The target is a Gp37 family protein from Desulfovibrionaceae.

Target sequence: MATTNEILAAVRERLATLPLAAELWPEHHEKYRLNHPLGAALVGYAGARFGDAKDVGICIQERDMVIPVILCFRQLNGPNGAIDMLDRVRTLLLGFAPPDCDKILLQAEKFAGEEDRVWWYQLDVACRTMAVEDAEEEDGPVLTHLNYEEQPL

Starting minibinder: MSEEELERVLAFLREMLAFFEEQGDAKSAAYARLLILMYEVGNAEGATPQFEAFVKEYERKKRQ

This is the structural model for those sequences.
């Protein structure tokens, strides 16, 4: 199963197709400075909820991740402004499937403020994947997914 | 964390958010919203150390 970092990197890479700086959320938010001439999309990770265990011979749970995407742009209105880019980011992410994930769904979008003529928006997206027991290191049990026996792909 | 503790933390985070919005500090406001989201999705364990550090930053900035 893909790691959290791999999933977040896939979201960042998808956003990097737009004319913006696509980055992960900065470790020290107070030191962040927008360097791109238009703006940036910052990919965070809020956490996940886990579903009930799938009792199929190994431990498997649904994992519902919440991924906030913070947008900051030097213009509010017009082409390449925050509102235009929010529309484009929403279109780019809705239905995108990161590695080992179901298609992304949208949760919320909101105006997040203005600072020194930089306009901030936040788009929260949901991404479902699986948490699977690591059984590969032992002789014996085979890996299974959702009542499937081990099979060639 | 108890439901009462969670409500107290969320109320304080919303107070901090309002402060940063009034100051025009969009980066700190975004961070406050991120922490609120973490608590709302049930990630109090991940959020609480960050919240405690952020409270110290807030109190320092409020005194300026």
């Amino acid at each position: 199963m893909a790691t959290t970092n791999e999933i977040l990197a896939a979201v960042r890479e998808r956003l990097a197709t737009l004319p913006l700086a696509a980055e992960l959320w900065p470790e020290h938010h107070e030191k962040y400075r927008l360097n791109h001439p238009l703006g940036a999309a910052l990919v965070g990770y809020a956490g996940a909820r886990f579903g009930d265990a799938k009792d199929v011979g190994i431990c498997i749970q649904e994992r519902d991740m919440v991924i906030p995407v913070i947008l900051c742009f030097r213009q509010l209105n017009g082409p390449n402004g925050a509102i235009d880019m929010l529309d484009r980011v929403r279109t780019l992410l809705l239905g995108f499937a990161p590695p080992d994930c179901d298609k992304i769904l949208l949760q919320a979008e909101k105006f997040a403020g203005e600072e020194d003529r930089v306009w901030w928006y936040q788009l929260d997206v949901a991404c479902r994947t699986m948490a699977v027991e690591d059984a590969e290191e032992e002789d014996g049990p085979v890996l299974t997914h959702l009542n499937y026996e081990e099979q060639p792909l | 964390m108890s439901e009462e503790e969670l409500e107290r933390v969320l109320a304080f985070l919303r107070e901090m958010l309002a402060f940063f919005e009034e100051q025009g500090d969009a980066k700190s406001a975004a961070y406050a919203r991120l922490l609120i989201l973490m608590y709302e999705v049930g990630n109090a364990e991940g959020a609480t150390p960050q919240f405690e550090a952020f409270v110290k930053e807030y109190e320092r900035k409020k005194r300026q």

Every structure and effect described here comes from computer prediction, and none has been measured.

Would you call aspartate in place of the binder's Glu57 a gain or a loss for binding? Seemingly neither; the prediction is a wash. Glu57, in the third helix, lies near the target's like-charged Glu30. Aspartate is shorter but keeps the charge, so any repulsion may persist, though the variant cannot be placed reliably enough to tell. The starting design remains the parent, the best so far, on which each mutation is made.

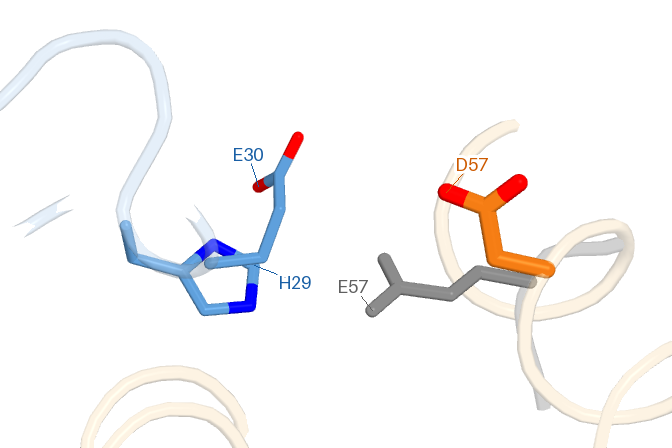
Aspartate in place of Glu57 near the target's His29 and Glu30, with the old side chain gray, the new one orange and target residues blue. These views use one predicted model apiece and draw its polar contacts as dashes; the description keeps to bonds found in a majority of the models.

Does phenylalanine in place of the binder's Met38 weaken or strengthen binding? It is predicted to weaken it. Met38, in the second helix, rests against Ala46 on a target strand. A rigid ring may fit less easily than a flexible chain, but the variant's position is too uncertain to confirm this. Methionine stays.

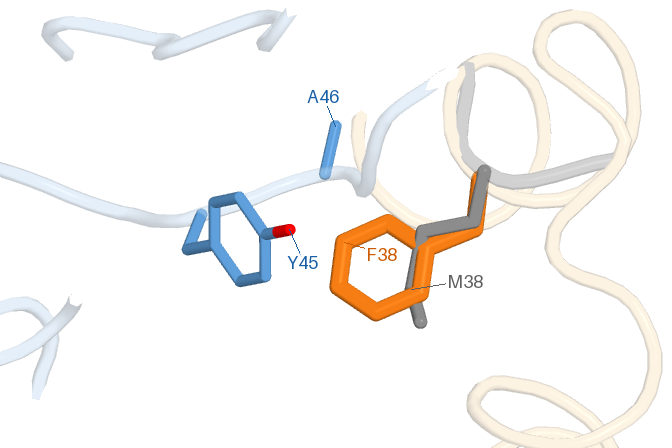
Phenylalanine in place of Met38, with the target's Tyr45 and Ala46.

How does a variant with tyrosine in place of the binder's Ala30 compare with the parent? It is expected to bind more weakly. This second-helix alanine sets its methyl group against the target's Trp25. No dependable arrangement emerges for tyrosine, which may be too large for the space, and the mutation is dropped.

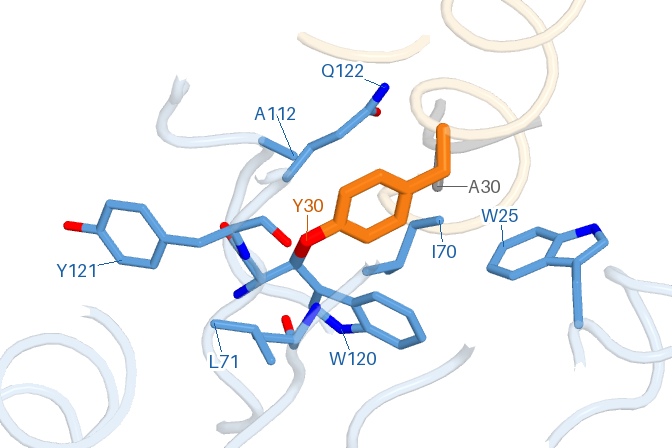
Tyrosine in place of Ala30, with target residues including Trp25, Ile70 and Trp120.

Is histidine in place of the binder's Ala26 harmful or helpful? Neither, apparently, in the model. Early in the second helix, Ala26 touches the target's Trp120 and hydrogen-bonds through its backbone to Glu115. Histidine lies along the target's Gly113, Glu114, Glu115 and Trp120 and bonds to the backbone of Ala112 and Glu114. However, the binder's residues 26 and 27 both lose their backbone bonds to Glu115, so gains and losses may cancel. The parent is unchanged.

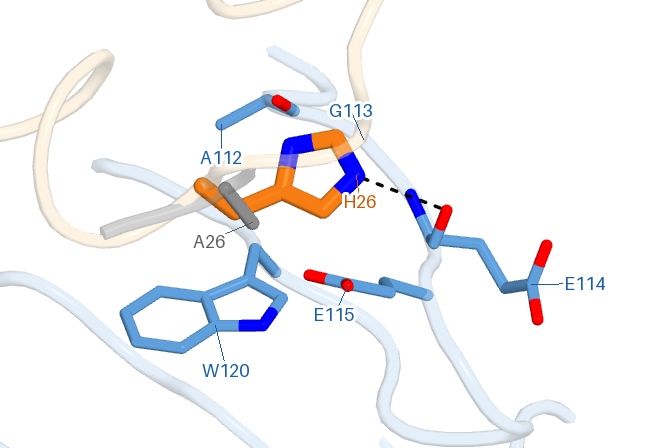
Histidine in place of Ala26, with the target's Ala112 through Glu115 and Trp120.

With serine in place of the binder's Leu37, is affinity lost or gained? Predicted affinity is lost. From the second helix, Leu37 covers the target's Ala46, Val66 and Pro68, a nonpolar patch on the strands. Small, polar serine would probably leave it poorly covered, although the variant's placement is unreliable. Leucine is retained.

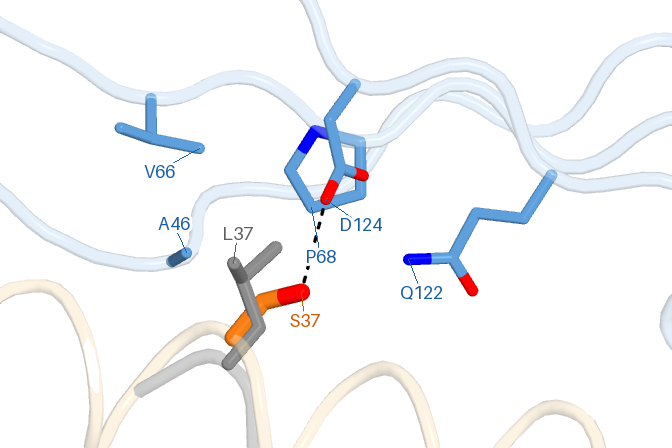
Serine in place of Leu37, with target residues including Ala46, Val66 and Pro68.

What about glutamine in place of the binder's Tyr31: a gain or a loss? Seemingly a large gain in predicted binding. Tyr31, in the second helix, leans on the target's Trp25 and His29. Glutamine keeps the His29 contact and hydrogen-bonds to Trp25, whose ring NH is a natural partner for an amide oxygen. That bond plausibly outweighs the lost aromatic packing and the loss of a backbone bond from the binder's Lys27 to the target's Glu115. This variant becomes the parent.

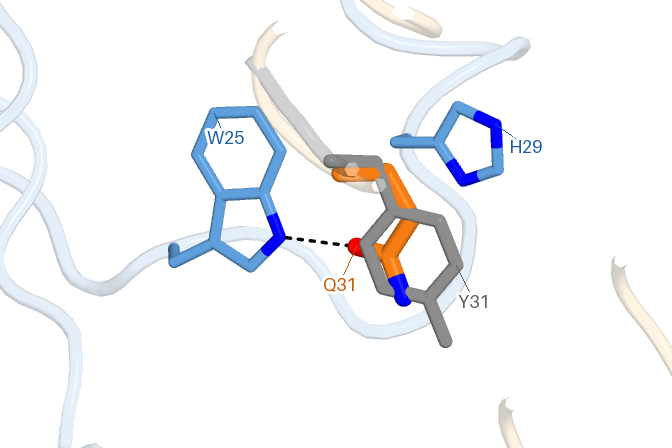
Glutamine in place of Tyr31, with the target's Trp25 and His29.

Does histidine in place of the binder's new Gln31 weaken or strengthen binding? It weakens it, by the prediction. Histidine still touches the target's His29 but makes no bond to Trp25. Both rings tried here lack that bond and trail glutamine, which suggests that the flexible amide's reach and geometry matter. Glutamine stays.

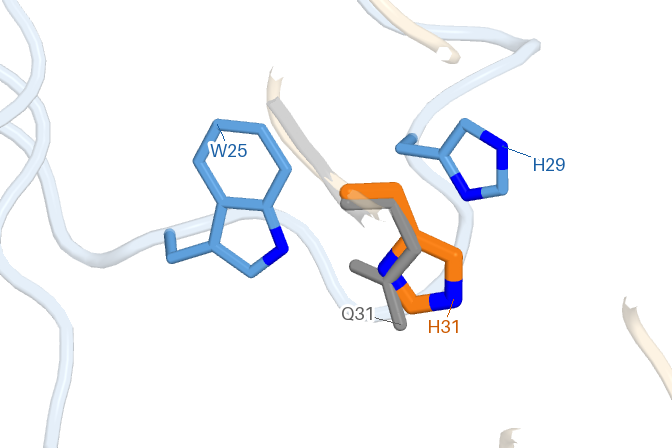
Histidine in place of Gln31, with the target's Trp25 and His29.

How does the binder fare with glycine in place of its Ala26? Modelled binding is weaker than the parent's. Alanine's contact with the target's Trp120 and backbone bond to Glu115 give way to glancing contacts. The binder's Gly24 gains backbone bonds to the target's Glu114 and Glu115, while the binder's Arg33 loses its bond to Ala112. Glycine offers no side chain for packing and tends to loosen helices, either of which could explain the result. It is not kept.

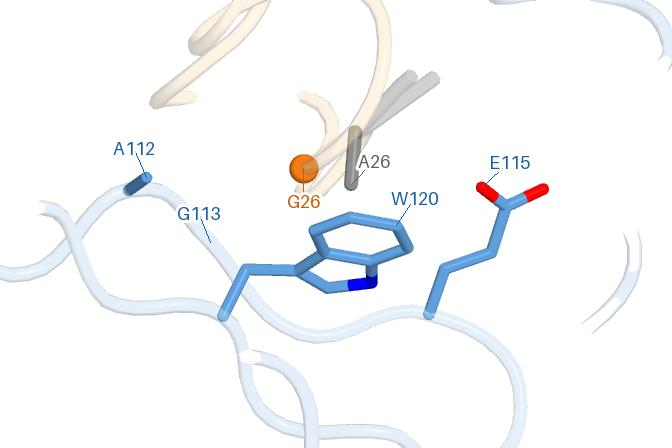
Glycine in place of Ala26, with the target's Ala112, Gly113, Glu115 and Trp120.

Is tyrosine in place of the binder's Arg33 harmful or helpful? Very harmful, according to the prediction. Arginine reaches from the second helix to lie against the target's Ala112 and hydrogen-bond to its backbone. Tyrosine meets the target's Lys110 instead, and the binder's Lys27 stops packing against the target's Tyr32. The stiff ring may both miss arginine's site and disturb the neighboring fit, so arginine stays.

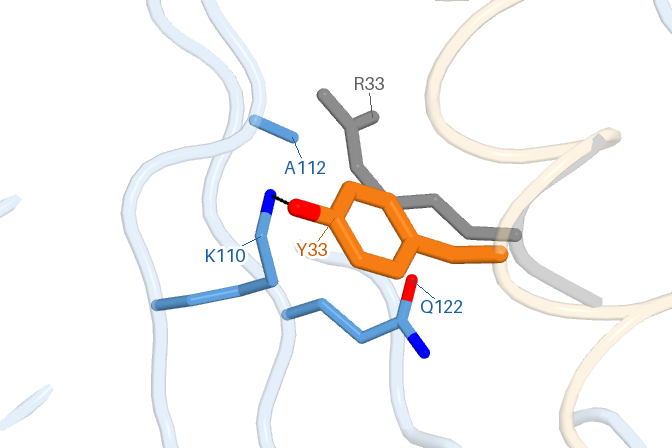
Tyrosine in place of Arg33, with the target's Lys110, Ala112 and Gln122.

Does leucine in place of the binder's Lys27 lose or gain affinity? It loses a great deal of predicted affinity. Lys27, in the second helix, lays its chain against the target's Tyr32 and Trp120 and hydrogen-bonds to the Tyr32 backbone, despite the like charge of the target's Arg33 nearby. Leucine has neither that reach nor a polar tip. This is a likely cause, but the variant yields no trustworthy structure to check. Lysine remains.

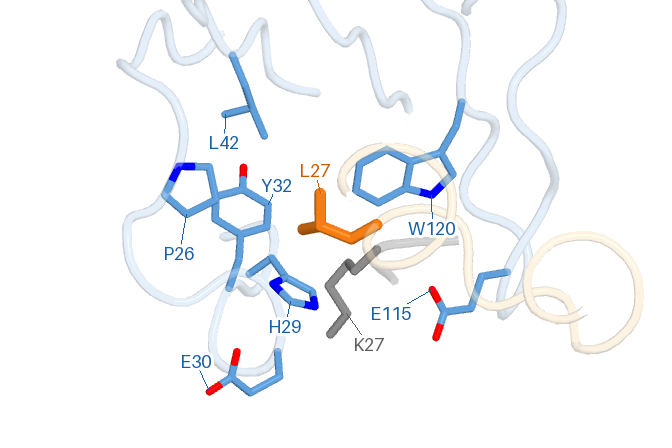
Leucine in place of Lys27, with target residues including Glu30, Tyr32 and Trp120.

In your view, is leucine in place of the binder's Glu57 a gain or a loss? Seemingly a gain, as computed. Leucine only grazes the target's His29, but it removes the negative charge near Glu30, which aspartate preserved in an earlier step. The binder's Ser28 also gains a hydrogen bond to His29, and its Lys27 no longer sits near the target's Arg33. Reduced repulsion may contribute more than packing. The binder's own Arg33 loses its bond to the target's Ala112, so that bond alone is unlikely to explain arginine's value. The mutation joins Gln31 in the parent.

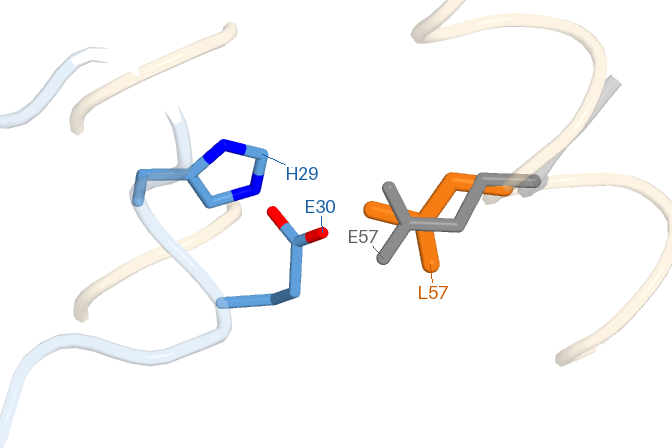
Leucine in place of Glu57, with the target's His29 and Glu30.

Does asparagine in place of the binder's Phe54 weaken or strengthen binding? The model says it weakens it. Phe54, in the third helix, packs against the target's His29, which the smaller asparagine hardly reaches. The bond from the binder's Ser28 to His29 disappears, and its Lys27 is again near the target's Arg33. The ring probably helps seat this part of the interface, and it is retained.

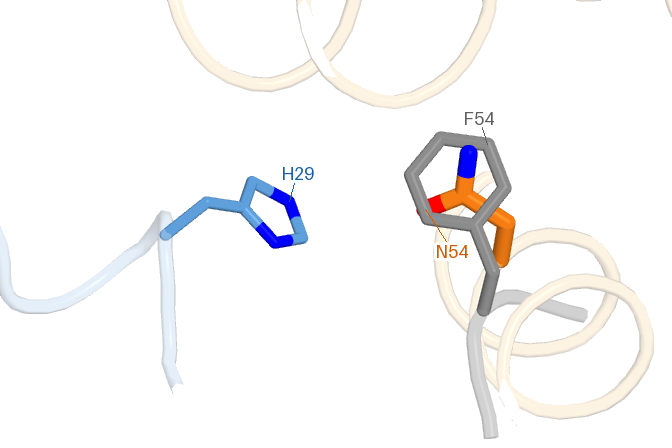
Asparagine in place of Phe54, with the target's His29.

How does isoleucine in place of the binder's Val41 compare with the parent? It is expected to bind more weakly. At the far end of the second helix, valine contacts the target's Gly47 and Val66. Isoleucine keeps both and adds Ala46 and Arg49, so the contacts do not explain the loss, though crowding is possible. Valine stays.

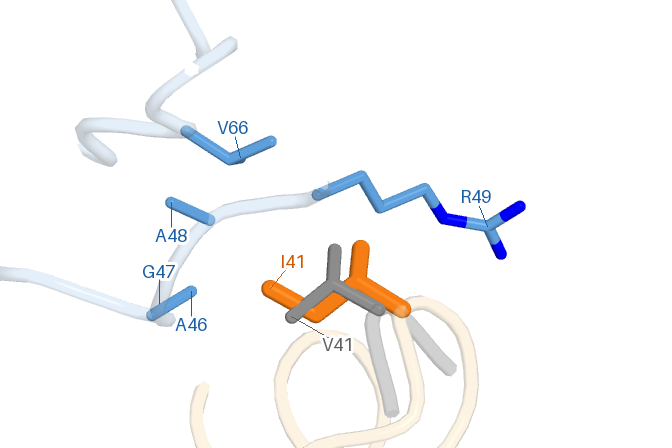
Isoleucine in place of Val41, with the target's Ala46 through Arg49 and Val66.

Is methionine in place of the binder's Ala26 harmful or helpful? Helpful, apparently, for predicted binding. Methionine keeps alanine's Trp120 contact and backbone bond to Glu115 while extending along the target's Gly113, Glu114 and Glu115. The binder's Lys27 also gains a bond to the backbone of the target's Glu30. Histidine, tried on an earlier parent, covered similar ground but gave up the Glu115 bond, and glycine covered little. Adding contact while preserving that bond seems to be the advantage. Methionine is carried forward.

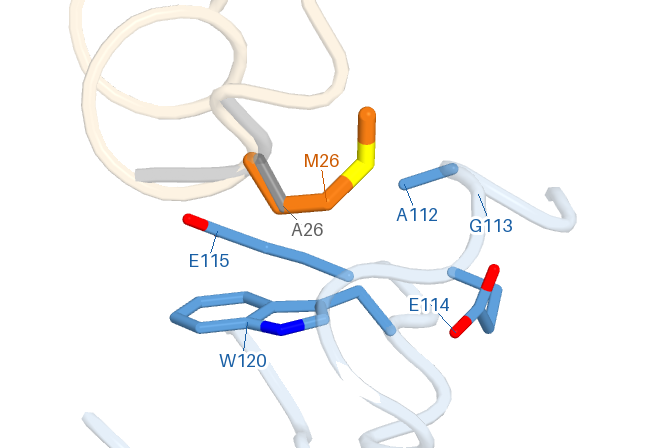
Methionine in place of Ala26, with the target's Ala112 through Glu115 and Trp120.

With isoleucine in place of the binder's Leu34, is affinity lost or gained? Neither, in the prediction. Midway along the second helix, leucine touches the target's Trp25 and Ala46. Isoleucine keeps Trp25 and trades Ala46 for Pro68 and Ile70, apparently an even exchange of nonpolar contacts. The parent keeps leucine.

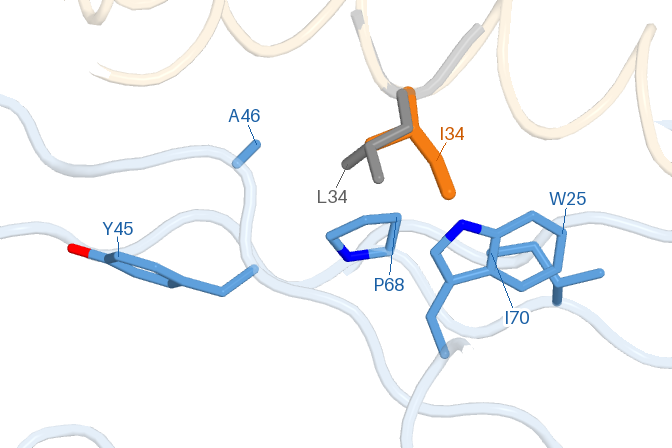
Isoleucine in place of Leu34, with target residues including Trp25, Ala46, Pro68 and Ile70.

Would phenylalanine in place of the binder's Tyr39 be a gain or a loss? Seemingly neither; computed binding holds steady. Neither residue at this second-helix position makes lasting contact with the target, which probably explains why the hydroxyl matters so little. Tyrosine stays.

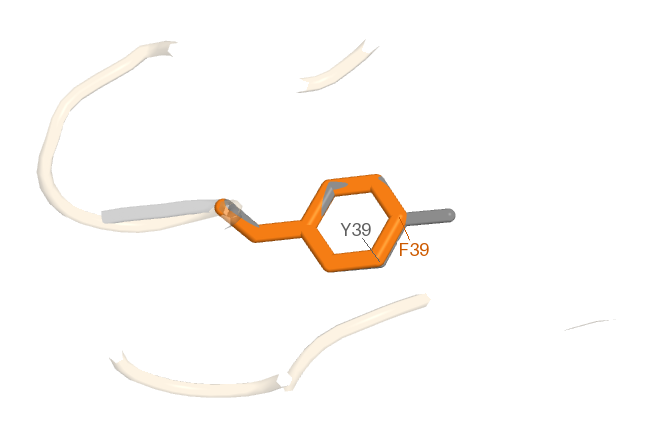
Phenylalanine in place of Tyr39, with no target residue close enough to be drawn.

The best design overall combines Met26, Gln31 and Leu57. It has a confidently modelled interface and is predicted to bind far better than the starting design.

Final sequence: MSEEELERVLAFLREMLAFFEEQGDMKSAAQARLLILMYEVGNAEGATPQFEAFVKLYERKKRQ

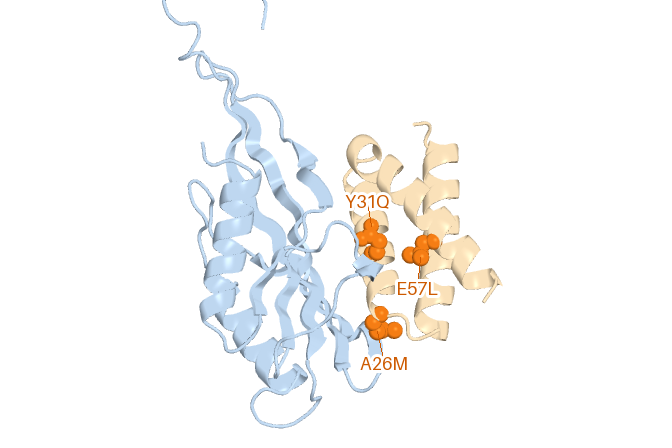
The whole final complex, with the target pale blue, the binder pale orange and the side chains that differ from the start as orange spheres.

For this target, the predictions favor an interface carried mainly by the binder's second helix. Near its start, they favor long, flexible side chains: methionine at 26 along the target's Gly113 to Glu115 and Trp120, lysine at 27 against Tyr32 and Trp120, and arginine at 33 against Ala112. Glutamine at binder position 31, bonding to the target's Trp25, brings the largest predicted gain, and small alanine suits position 30 beside the same ring.

Farther along, they favor nonpolar side chains of fitting size over the target's Ala46, Gly47, Val66 and Pro68: leucine or isoleucine at binder position 34, leucine at 37, methionine at 38 and valine at 41. In the third helix, they favor phenylalanine at 54 against the target's His29 and leucine over an acid at 57, near Glu30. The binder changes to avoid are rings at 30, 31, 33 or 38, extra bulk at 41, glycine at 26, leucine at 27, and small polar residues at 37 or 54.